Engineer: Let's start with the two sequences. The target is a DUF4440 domain-containing protein from Serratia, and the binder is a nanobody, numbered sequentially along its chain.

Target: MLTVGYKKVIVMLLFTVMGSAHAVEELNSTRSGFGQAMAARDVEGIAQFFDEEGILVKQDGSLAKGRTEVKEGFREILADKNRRVRSVPDSSTTVQNGDIILRSGRWQLIDINGKVHEEWFASEVFRKNAQGKWVYLIDSPYNKLPN

Starting nanobody: EVQLVESGGGLVQPGGSLRLSCAASGRTSDNYMMAWFRQAPGQEREFVAGILVRLGVTLYADSVRGRFTNSRDNSKNTLYLQMNSLRAEDTAVYYCAAMPLELLGGLTRPENYAYWGQGTLVTVSS

Predicted structure:
């Protein structure tokens, strides 16, 4: 039987860890669903992971604002069937500020043989919506500035 | 190009309040992350508060959450920082900064902000 003091310490540690794990787990679900939609080349599905006023920063620096423009932006991205990109392991950082999560990490453009040709930072801003789900407010997948 | 001018700094007693203003001019739009940073003597500039202008989304450093409120008057293209319950530790030069969304990077890192004001001094002293 655990003592009251020991139980309080365990509960507080589990609550803190569970609170952090809940935010990360919920964000991972969004990013996993987004990744699956990207792999399926499902532009309509991709847009559902964005806030209605979400923003995609396009490679030329122009902004796709709102789901309609975001869909067109992803249609352009997906038109290049030979483009291969990957995330760099252990390069991402995630910062939560209330109902906002900021995430960034390194990405690489690789050829079919795995040779790296470019590397950049991708920056992502998420907000928890009214349904309790994390959605993209801003996706900046070609950001050149160090995070 | 965006030009930023801060005002509203001054001397205030602990527990007091101040409201800082940052007037933006030049090539202005709602496609910016705007932020307040502060720098105490001998310290690096630290993020205080920010706003994603188009979306009205605000962010705060933990040290100021609940005491400071960031807001914007779109008609005047002016960013405000309402600072309440001021402490000696809040003494610093306060800077307004802007980051174009096309260059969006880490929001709390000063090196990611392209445009800066000249700063306004806030002194909290009894």
């Amino acid at each position: 039987m655990l003592t009251v003091g020991y139980k309080k310490v365990i509960v507080m540690l589990l609550f803190t860890v569970m609170g952090s794990a809940h935010a990360v787990e919920e964000l991972n679900s969004t990013r996993s669903g987004f990744g699956q939609a990207m792999a399926a080349r499902d532009v309509e599905g991709i847009a559902q992971f964005f806030d209605e006023e979400g923003i995609l920063v396009k490679q030329d620096g122009s902004l796709a604002k709102g789901r309609t423009e975001v869909k067109e932006g992803f249609r352009e991205i997906l038109a290049d069937k030979n483009r291969r990109v990957r995330s760099v392991p252990d390069s991402s950082t995630t910062v939560q500020n209330g109902d906002i999560i900021l995430r960034s990490g390194r990405w690489q453009l690789i050829d079919i043989n795995g040779k790296v040709h470019e590397e950049w930072f991708a920056s992502e801003v998420f907000r928890k919506n009214a349904q309790g789900k994390w959605v993209y407010l801003i996706d900046s997948p070609y950001n050149k500035l160090p995070n | 190009e965006v030009q930023l001018v801060e005002s509203g700094g001054g001397l205030v007693q602990p527990g007091g309040s101040l409201r800082l203003s940052c007037a933006a001019s030049g090539r202005t739009s709602d496609n910016y992350m705007m932020a307040w940073f502060r720098q105490a003597p001998g310290q690096e500039r630290e993020f205080v508060a920010g706003i994603l202008v188009r979306l009205g989304v605000t962010l705060y450093a933990d040290s100021v959450r609940g005491r400071f409120t960031n807001s914007r008057d779109n008609s005047k293209n002016t960013l405000y920082l309402q600072m309440n319950s001021l402490r000696a530790e809040d003494t610093a030069v306060y800077y307004c900064a802007a980051m174009p969304l096309e260059l969006l990077g880490g929001l709390t890192r000063p090196e990611n902000y392209a445009y800066w004001g000249q700063g306004t001094l806030v002194t909290v002293s009894s």

How does the starting design sit?

Analyst: All three of its CDR loops touch the target, mostly on a greasy face built from strands. In CDR1, Asn31 packs against the target's Leu63 and hydrogen-bonds to its Lys65. In CDR2, Leu52, Leu55, Val57 and Leu59 cover Asn97, Ile100, Leu137 and Ile138, while Arg54 lies close to Lys65, a like charge. In CDR3, Leu101, Leu104 and Leu107 add more greasy contact, and Arg109 reaches Asn147 in a loop. The structures are computed, and the effects on binding are likewise predictions that may prove wrong.

Engineer: Begin in CDR3, with the mutation Leu104→Ile. What happens?

Analyst: This variant is expected to be a weaker binder than the parent sequence, which stays as it is. Leu104 packs on the target's Ser123, Ile138 and Ser140, and its backbone hydrogen-bonds to Ser123 and Asn143. The variant's own placement is too uncertain to read new contacts. Isoleucine is just as greasy, so the difference in side-chain shape may be what matters.

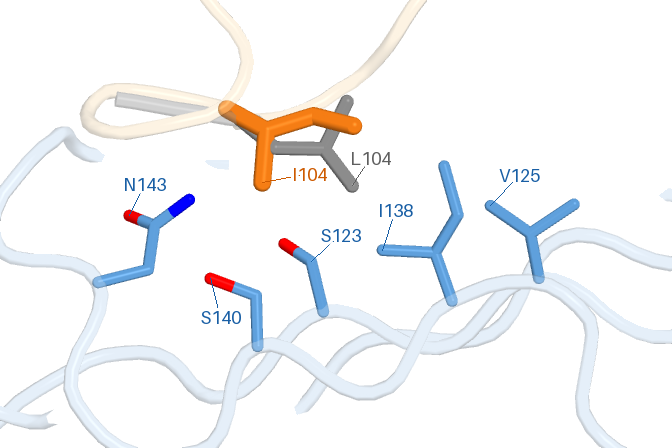
Leu104→Ile, with the old side chain in gray, the new one in orange and target residues, including Ser123, Ile138 and Ser140, in blue. These views use one predicted model apiece and draw its polar contacts as dashes; some don't hold up in repeat predictions, and the text doesn't count them.

Engineer: Next, a double variant: Asn31→Leu in CDR1 with Glu102→Asp in CDR3.

Analyst: Predicted affinity decreases, so neither mutation is kept. In the parent sequence, Asn31 hydrogen-bonds to Lys65 and Glu102 packs on Gly61 of the target. Leucine cannot make that side-chain hydrogen bond, and aspartate is shorter than glutamate. Either change could contribute, but the two are made together and the new pose is unclear, so the loss can't be assigned.

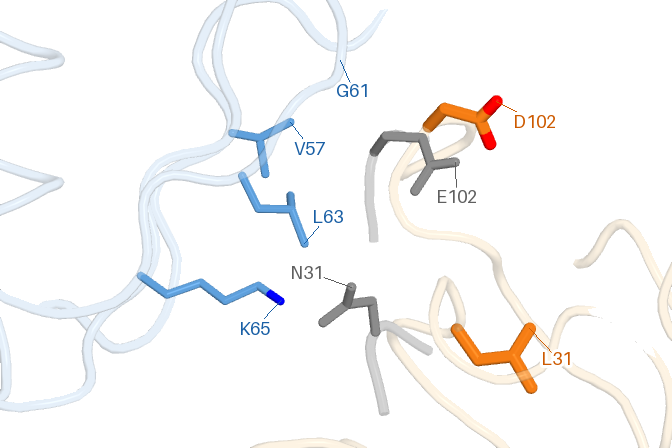
Asn31→Leu and Glu102→Asp, shown near the target's Gly61, Leu63 and Lys65.

Engineer: Back to position 104, this time with Leu104→His.

Analyst: The variant is predicted to bind worse than the parent sequence, and leucine stays. Histidine is a more polar ring, probably a poor substitute for a greasy side chain that packs beside Ile138. Its actual contacts can't be read with confidence.

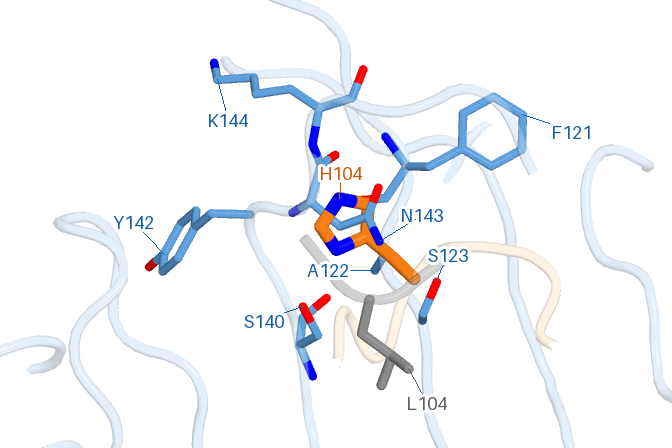
Leu104→His, with nearby target residues including Ser123, Ser140 and Asn143.

Engineer: What about Leu101→Gly, also in CDR3?

Analyst: It is expected to reduce affinity, and the parent sequence is unchanged. Leu101 packs on the target's Leu63 and Ile138. Glycine has no side chain to fill that space, which is the likely reason, although the model gives no dependable picture of the variant itself.

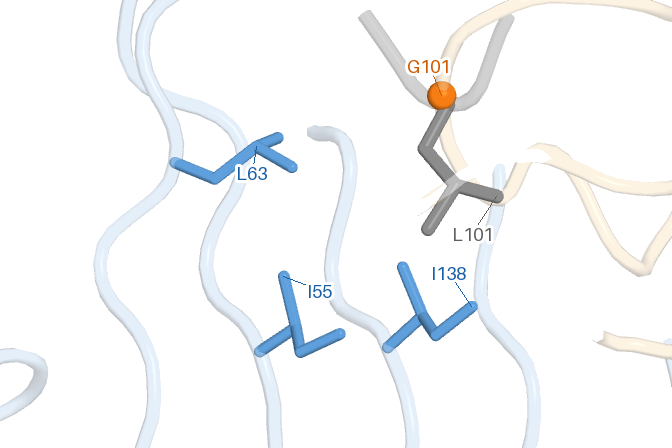
Leu101→Gly, beside the target's Ile55, Leu63 and Ile138.

Engineer: Position 104 again: Leu104→Gln.

Analyst: Another variant expected to be a weaker binder, so Leu104 remains. Glutamine is about as long as leucine but polar, and probably gives up greasy packing on Ile138. Again, the replacement's position is not settled enough to list its contacts.

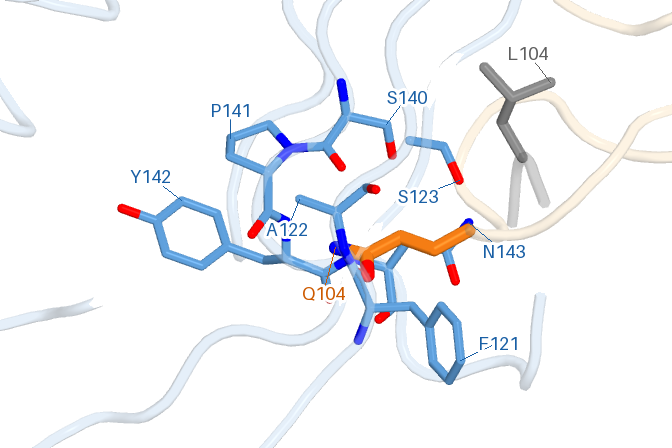
Leu104→Gln, with nearby target residues including Ser123, Ser140 and Asn143.

Engineer: Now a pair of tyrosines: Arg54→Tyr in CDR2 and Gly106→Tyr in CDR3.

Analyst: Predicted affinity is essentially unchanged, and the parent sequence is retained. Arg54 packs on Lys65 despite the matching positive charges, and the backbone of Gly106 hydrogen-bonds to the target's Asn147. Removing the like charge might help while something else is lost, but with two mutations and an uncertain pose, the contacts don't settle it.

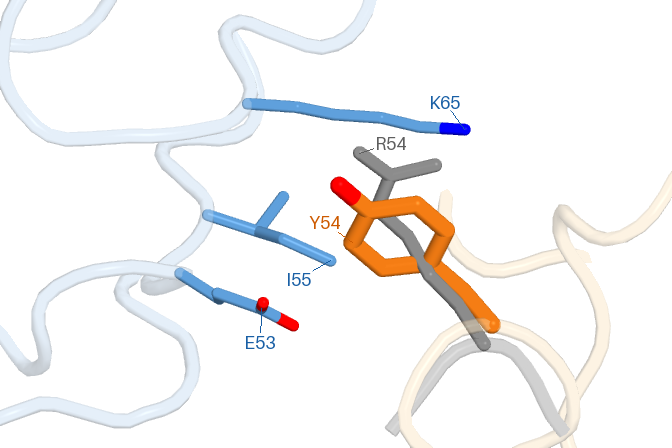
Arg54→Tyr, near the target's Glu53, Ile55 and Lys65.

Engineer: In CDR1, try Asn31→Asp alone.

Analyst: Predicted affinity increases, and Asp31 becomes part of the parent sequence. The packing on Leu63 is kept, while the hydrogen bond to Lys65 gives way to a salt bridge. A negative charge facing the target's positive lysine is the probable source of the gain.

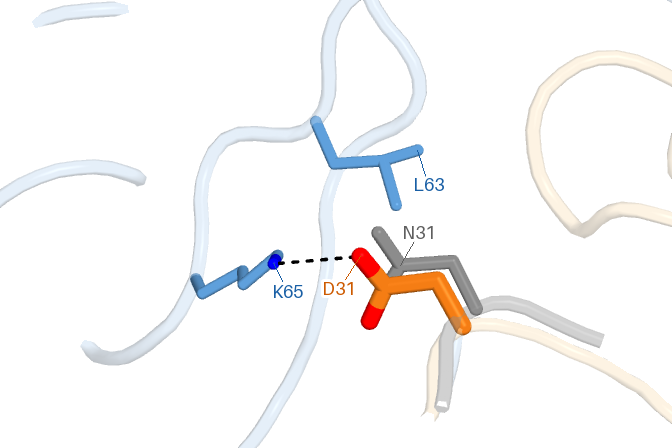
Asn31→Asp, facing the target's Leu63 and Lys65.

Engineer: With aspartate now in place, what does Asp31→Tyr do?

Analyst: It is predicted to bind much worse, so Asp31 stays. Tyrosine is large and aromatic but carries no negative charge to pair with Lys65, which probably costs the salt bridge. The variant's pose is too doubtful to show what replaces it.

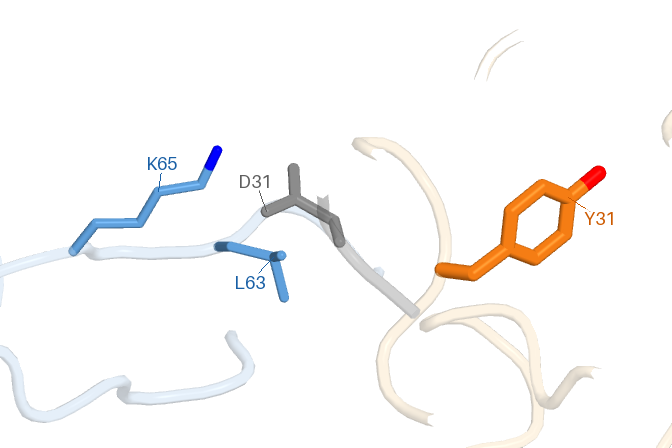
Asp31→Tyr, near the target's Leu63 and Lys65.

Engineer: And a small polar residue there, Asp31→Thr?

Analyst: This too is expected to reduce affinity by a large margin, leaving the parent sequence as it was. Threonine is closer to aspartate in size, yet it is also uncharged. Loss of the charge pairing with Lys65 is again the simplest inference, though no reliable contacts are available for Thr31.

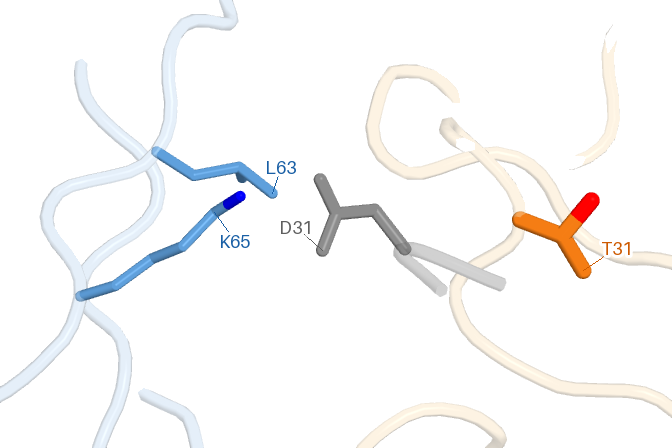
Asp31→Thr, near the target's Leu63 and Lys65.

Engineer: Then keep the charge and lengthen the side chain: Asp31→Glu.

Analyst: The variant is expected to be a weaker binder, and aspartate is retained. Glu31 still packs on Leu63 and still forms the salt bridge with Lys65, so the listed contacts don't explain the drop. The extra length may fit less well, but that is only a guess.

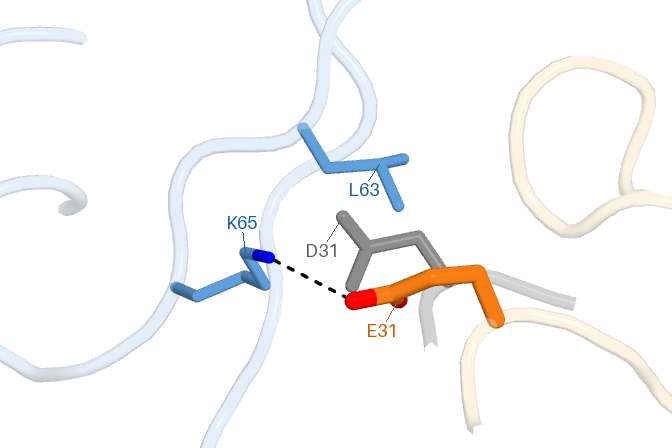
Asp31→Glu, beside the target's Leu63 and Lys65.

Engineer: Now a double mutation, Leu55→Phe in CDR2 with Leu101→Ile in CDR3.

Analyst: Predicted affinity increases greatly, and both mutations enter the parent sequence. Leu55 packs on the target's Glu53, Leu137 and Ile138. Phe55 keeps those contacts, adds Gly54 and Ile55, and gains a backbone hydrogen bond to Arg127. Ile101 keeps Leu63 and Ile138 and also reaches Ile55. Nearby, Arg54 now packs on Ile55, and its side chain hydrogen-bonds to the backbone of Glu53. The larger aromatic ring probably helps cover this patch, but the pair alone doesn't show how the gain is shared.

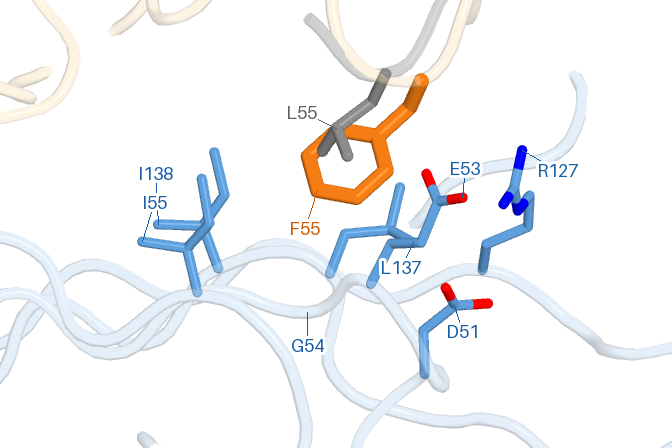
Leu55→Phe, among target residues including Glu53, Ile55, Leu137 and Ile138.

Engineer: Arg54 has new contacts, then. What does Arg54→Lys do to them?

Analyst: It is predicted to bind worse, so the arginine stays. Lys54 still packs on Ile55, but the hydrogen bond to the backbone of Glu53 and the packing on Lys65 disappear, and neighboring Phe55 no longer packs on Gly54. Both side chains are positive, so charge alone doesn't account for the difference; the lost contacts probably do.

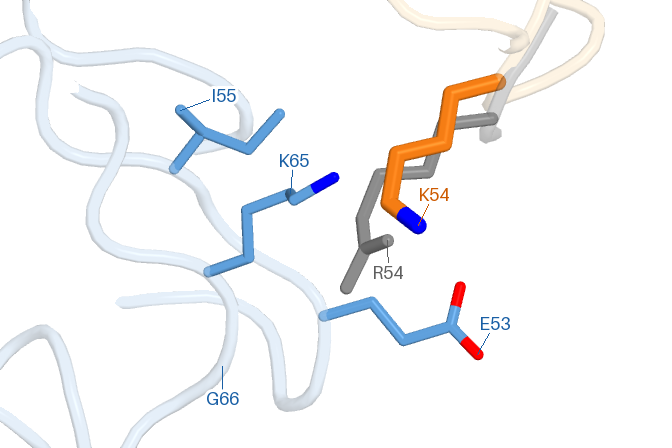
Arg54→Lys, near the target's Glu53, Ile55 and Lys65.

Engineer: In CDR3, consider Gly105→Arg.

Analyst: This variant is expected to enhance affinity, and Arg105 joins the parent sequence. Gly105 makes only marginal contact with Ser123 and Asn143. The arginine packs on Asn143 and Leu145, and its side chain hydrogen-bonds to the backbone of Pro146. Next to it, the backbone of Leu104 gains a hydrogen bond to Ser140. A long side chain where there was none likely lets the loop use more of the target's surface.

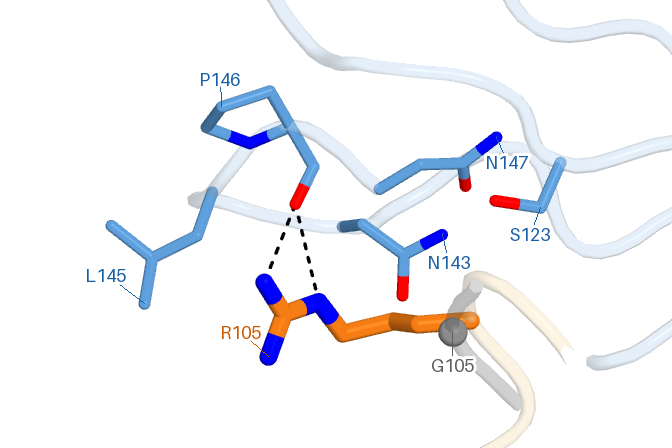
Gly105→Arg, near the target's Asn143, Leu145 and Pro146.

Engineer: At the end of CDR2, what about Leu59→Pro?

Analyst: Predicted affinity decreases, and Leu59 is kept. Leucine packs on the target's Asn97, Ile100 and Leu102, whereas proline keeps only the first two. Proline's smaller, more rigid side chain probably covers less of this greasy spot.

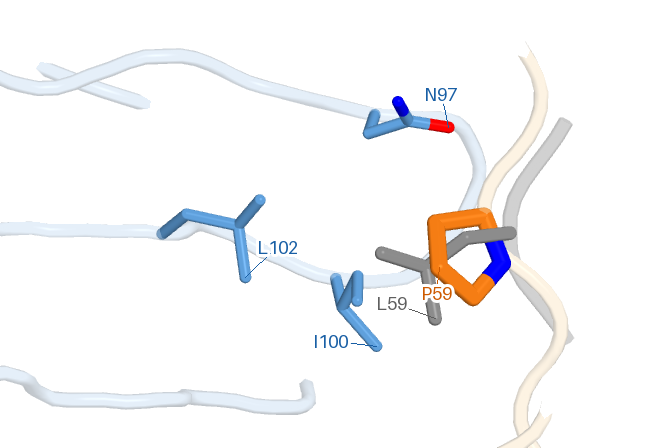
Leu59→Pro, beside the target's Asn97, Ile100 and Leu102.

Engineer: Return to position 55, with Phe55→Tyr.

Analyst: It is predicted to bind about as well as the parent sequence, which keeps its phenylalanine. Tyr55 retains packing on Glu53, Leu137 and Ile138, and its side chain hydrogen-bonds to the backbones of Glu53 and Leu137. In exchange, it loses Gly54, Ile55 and the backbone hydrogen bond to Arg127. Arg54 loses its hydrogen bond to Glu53, and both Arg54 and Ile101 lose packing on Ile55. The polar gains and the losses may roughly cancel.

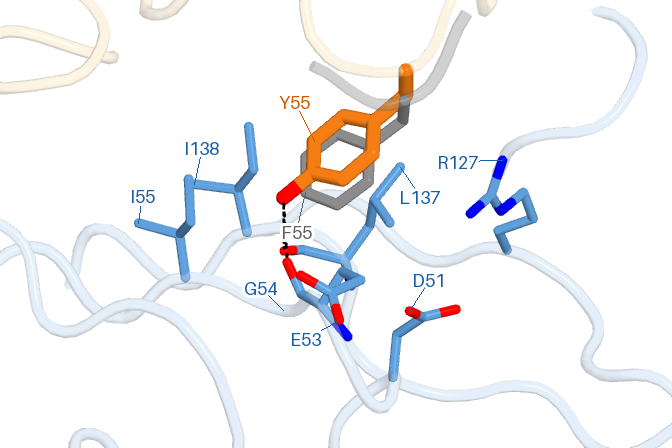
Phe55→Tyr, among target residues including Glu53, Ile55, Arg127 and Leu137.

Engineer: And Phe55→Leu, which puts the original residue back while keeping Ile101?

Analyst: That variant is expected to be a weaker binder, so Phe55 remains. Leu55 keeps Glu53, Leu137 and Ile138 but loses Gly54, Ile55 and the backbone hydrogen bond to Arg127. Arg54 also loses its salt bridge and hydrogen bond to Glu53, along with its packing on Ile55. This comparison isolates position 55 and supports the larger aromatic side chain; the separate effect of Ile101 is still unknown.

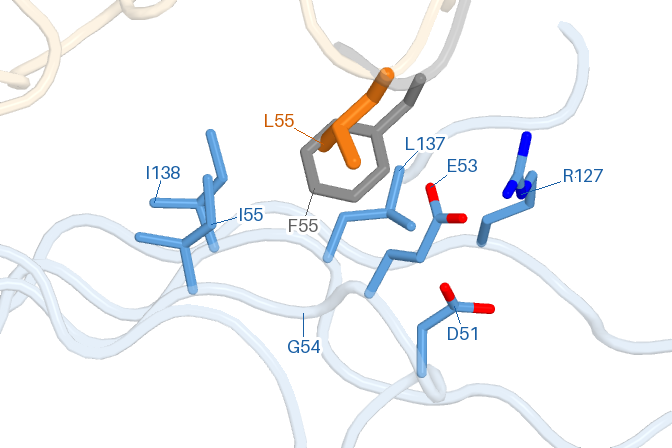
Phe55→Leu, among target residues including Glu53, Ile55, Arg127 and Leu137.

Engineer: Which sequence comes out best overall?

Analyst: The parent sequence as it now stands, carrying Asp31, Phe55, Ile101 and Arg105. It is predicted to bind far better than the starting design.

Best design: EVQLVESGGGLVQPGGSLRLSCAASGRTSDDYMMAWFRQAPGQEREFVAGILVRFGVTLYADSVRGRFTNSRDNSKNTLYLQMNSLRAEDTAVYYCAAMPIELLRGLTRPENYAYWGQGTLVTVSS

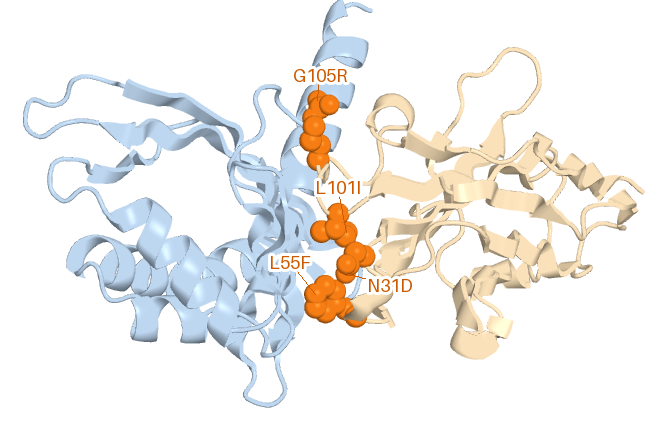
The whole complex, with the target in pale blue, the nanobody in pale orange and the side chains that differ from the start as orange spheres.

Engineer: So what does this target want from a binder?

Analyst: The predictions favor a greasy center with well-placed charge and polar contacts around it. At position 31, they favor a short acid facing Lys65: uncharged tyrosine and threonine look much worse, and even the longer glutamate looks worse. At position 55, they favor an aromatic side chain over leucine, with phenylalanine and tyrosine about equal.

Arginine at 54 is preferred to lysine in the context of Phe55; tyrosine there was only tried in the earlier background, alongside a second mutation, so it remains open. Position 59 favors leucine over proline against Ile100 and Leu102. Position 101 needs a greasy side chain rather than glycine, but whether isoleucine beats leucine is unresolved. Position 104 favors leucine specifically, since isoleucine, histidine and glutamine all look worse. At position 105, a long arginine that reaches Asn143, Leu145 and Pro146 is favored over glycine.

What to avoid, then, is losing the negative charge opposite Lys65, trimming the greasy side chains at the center, or assuming that a chemically similar residue will fit equally well.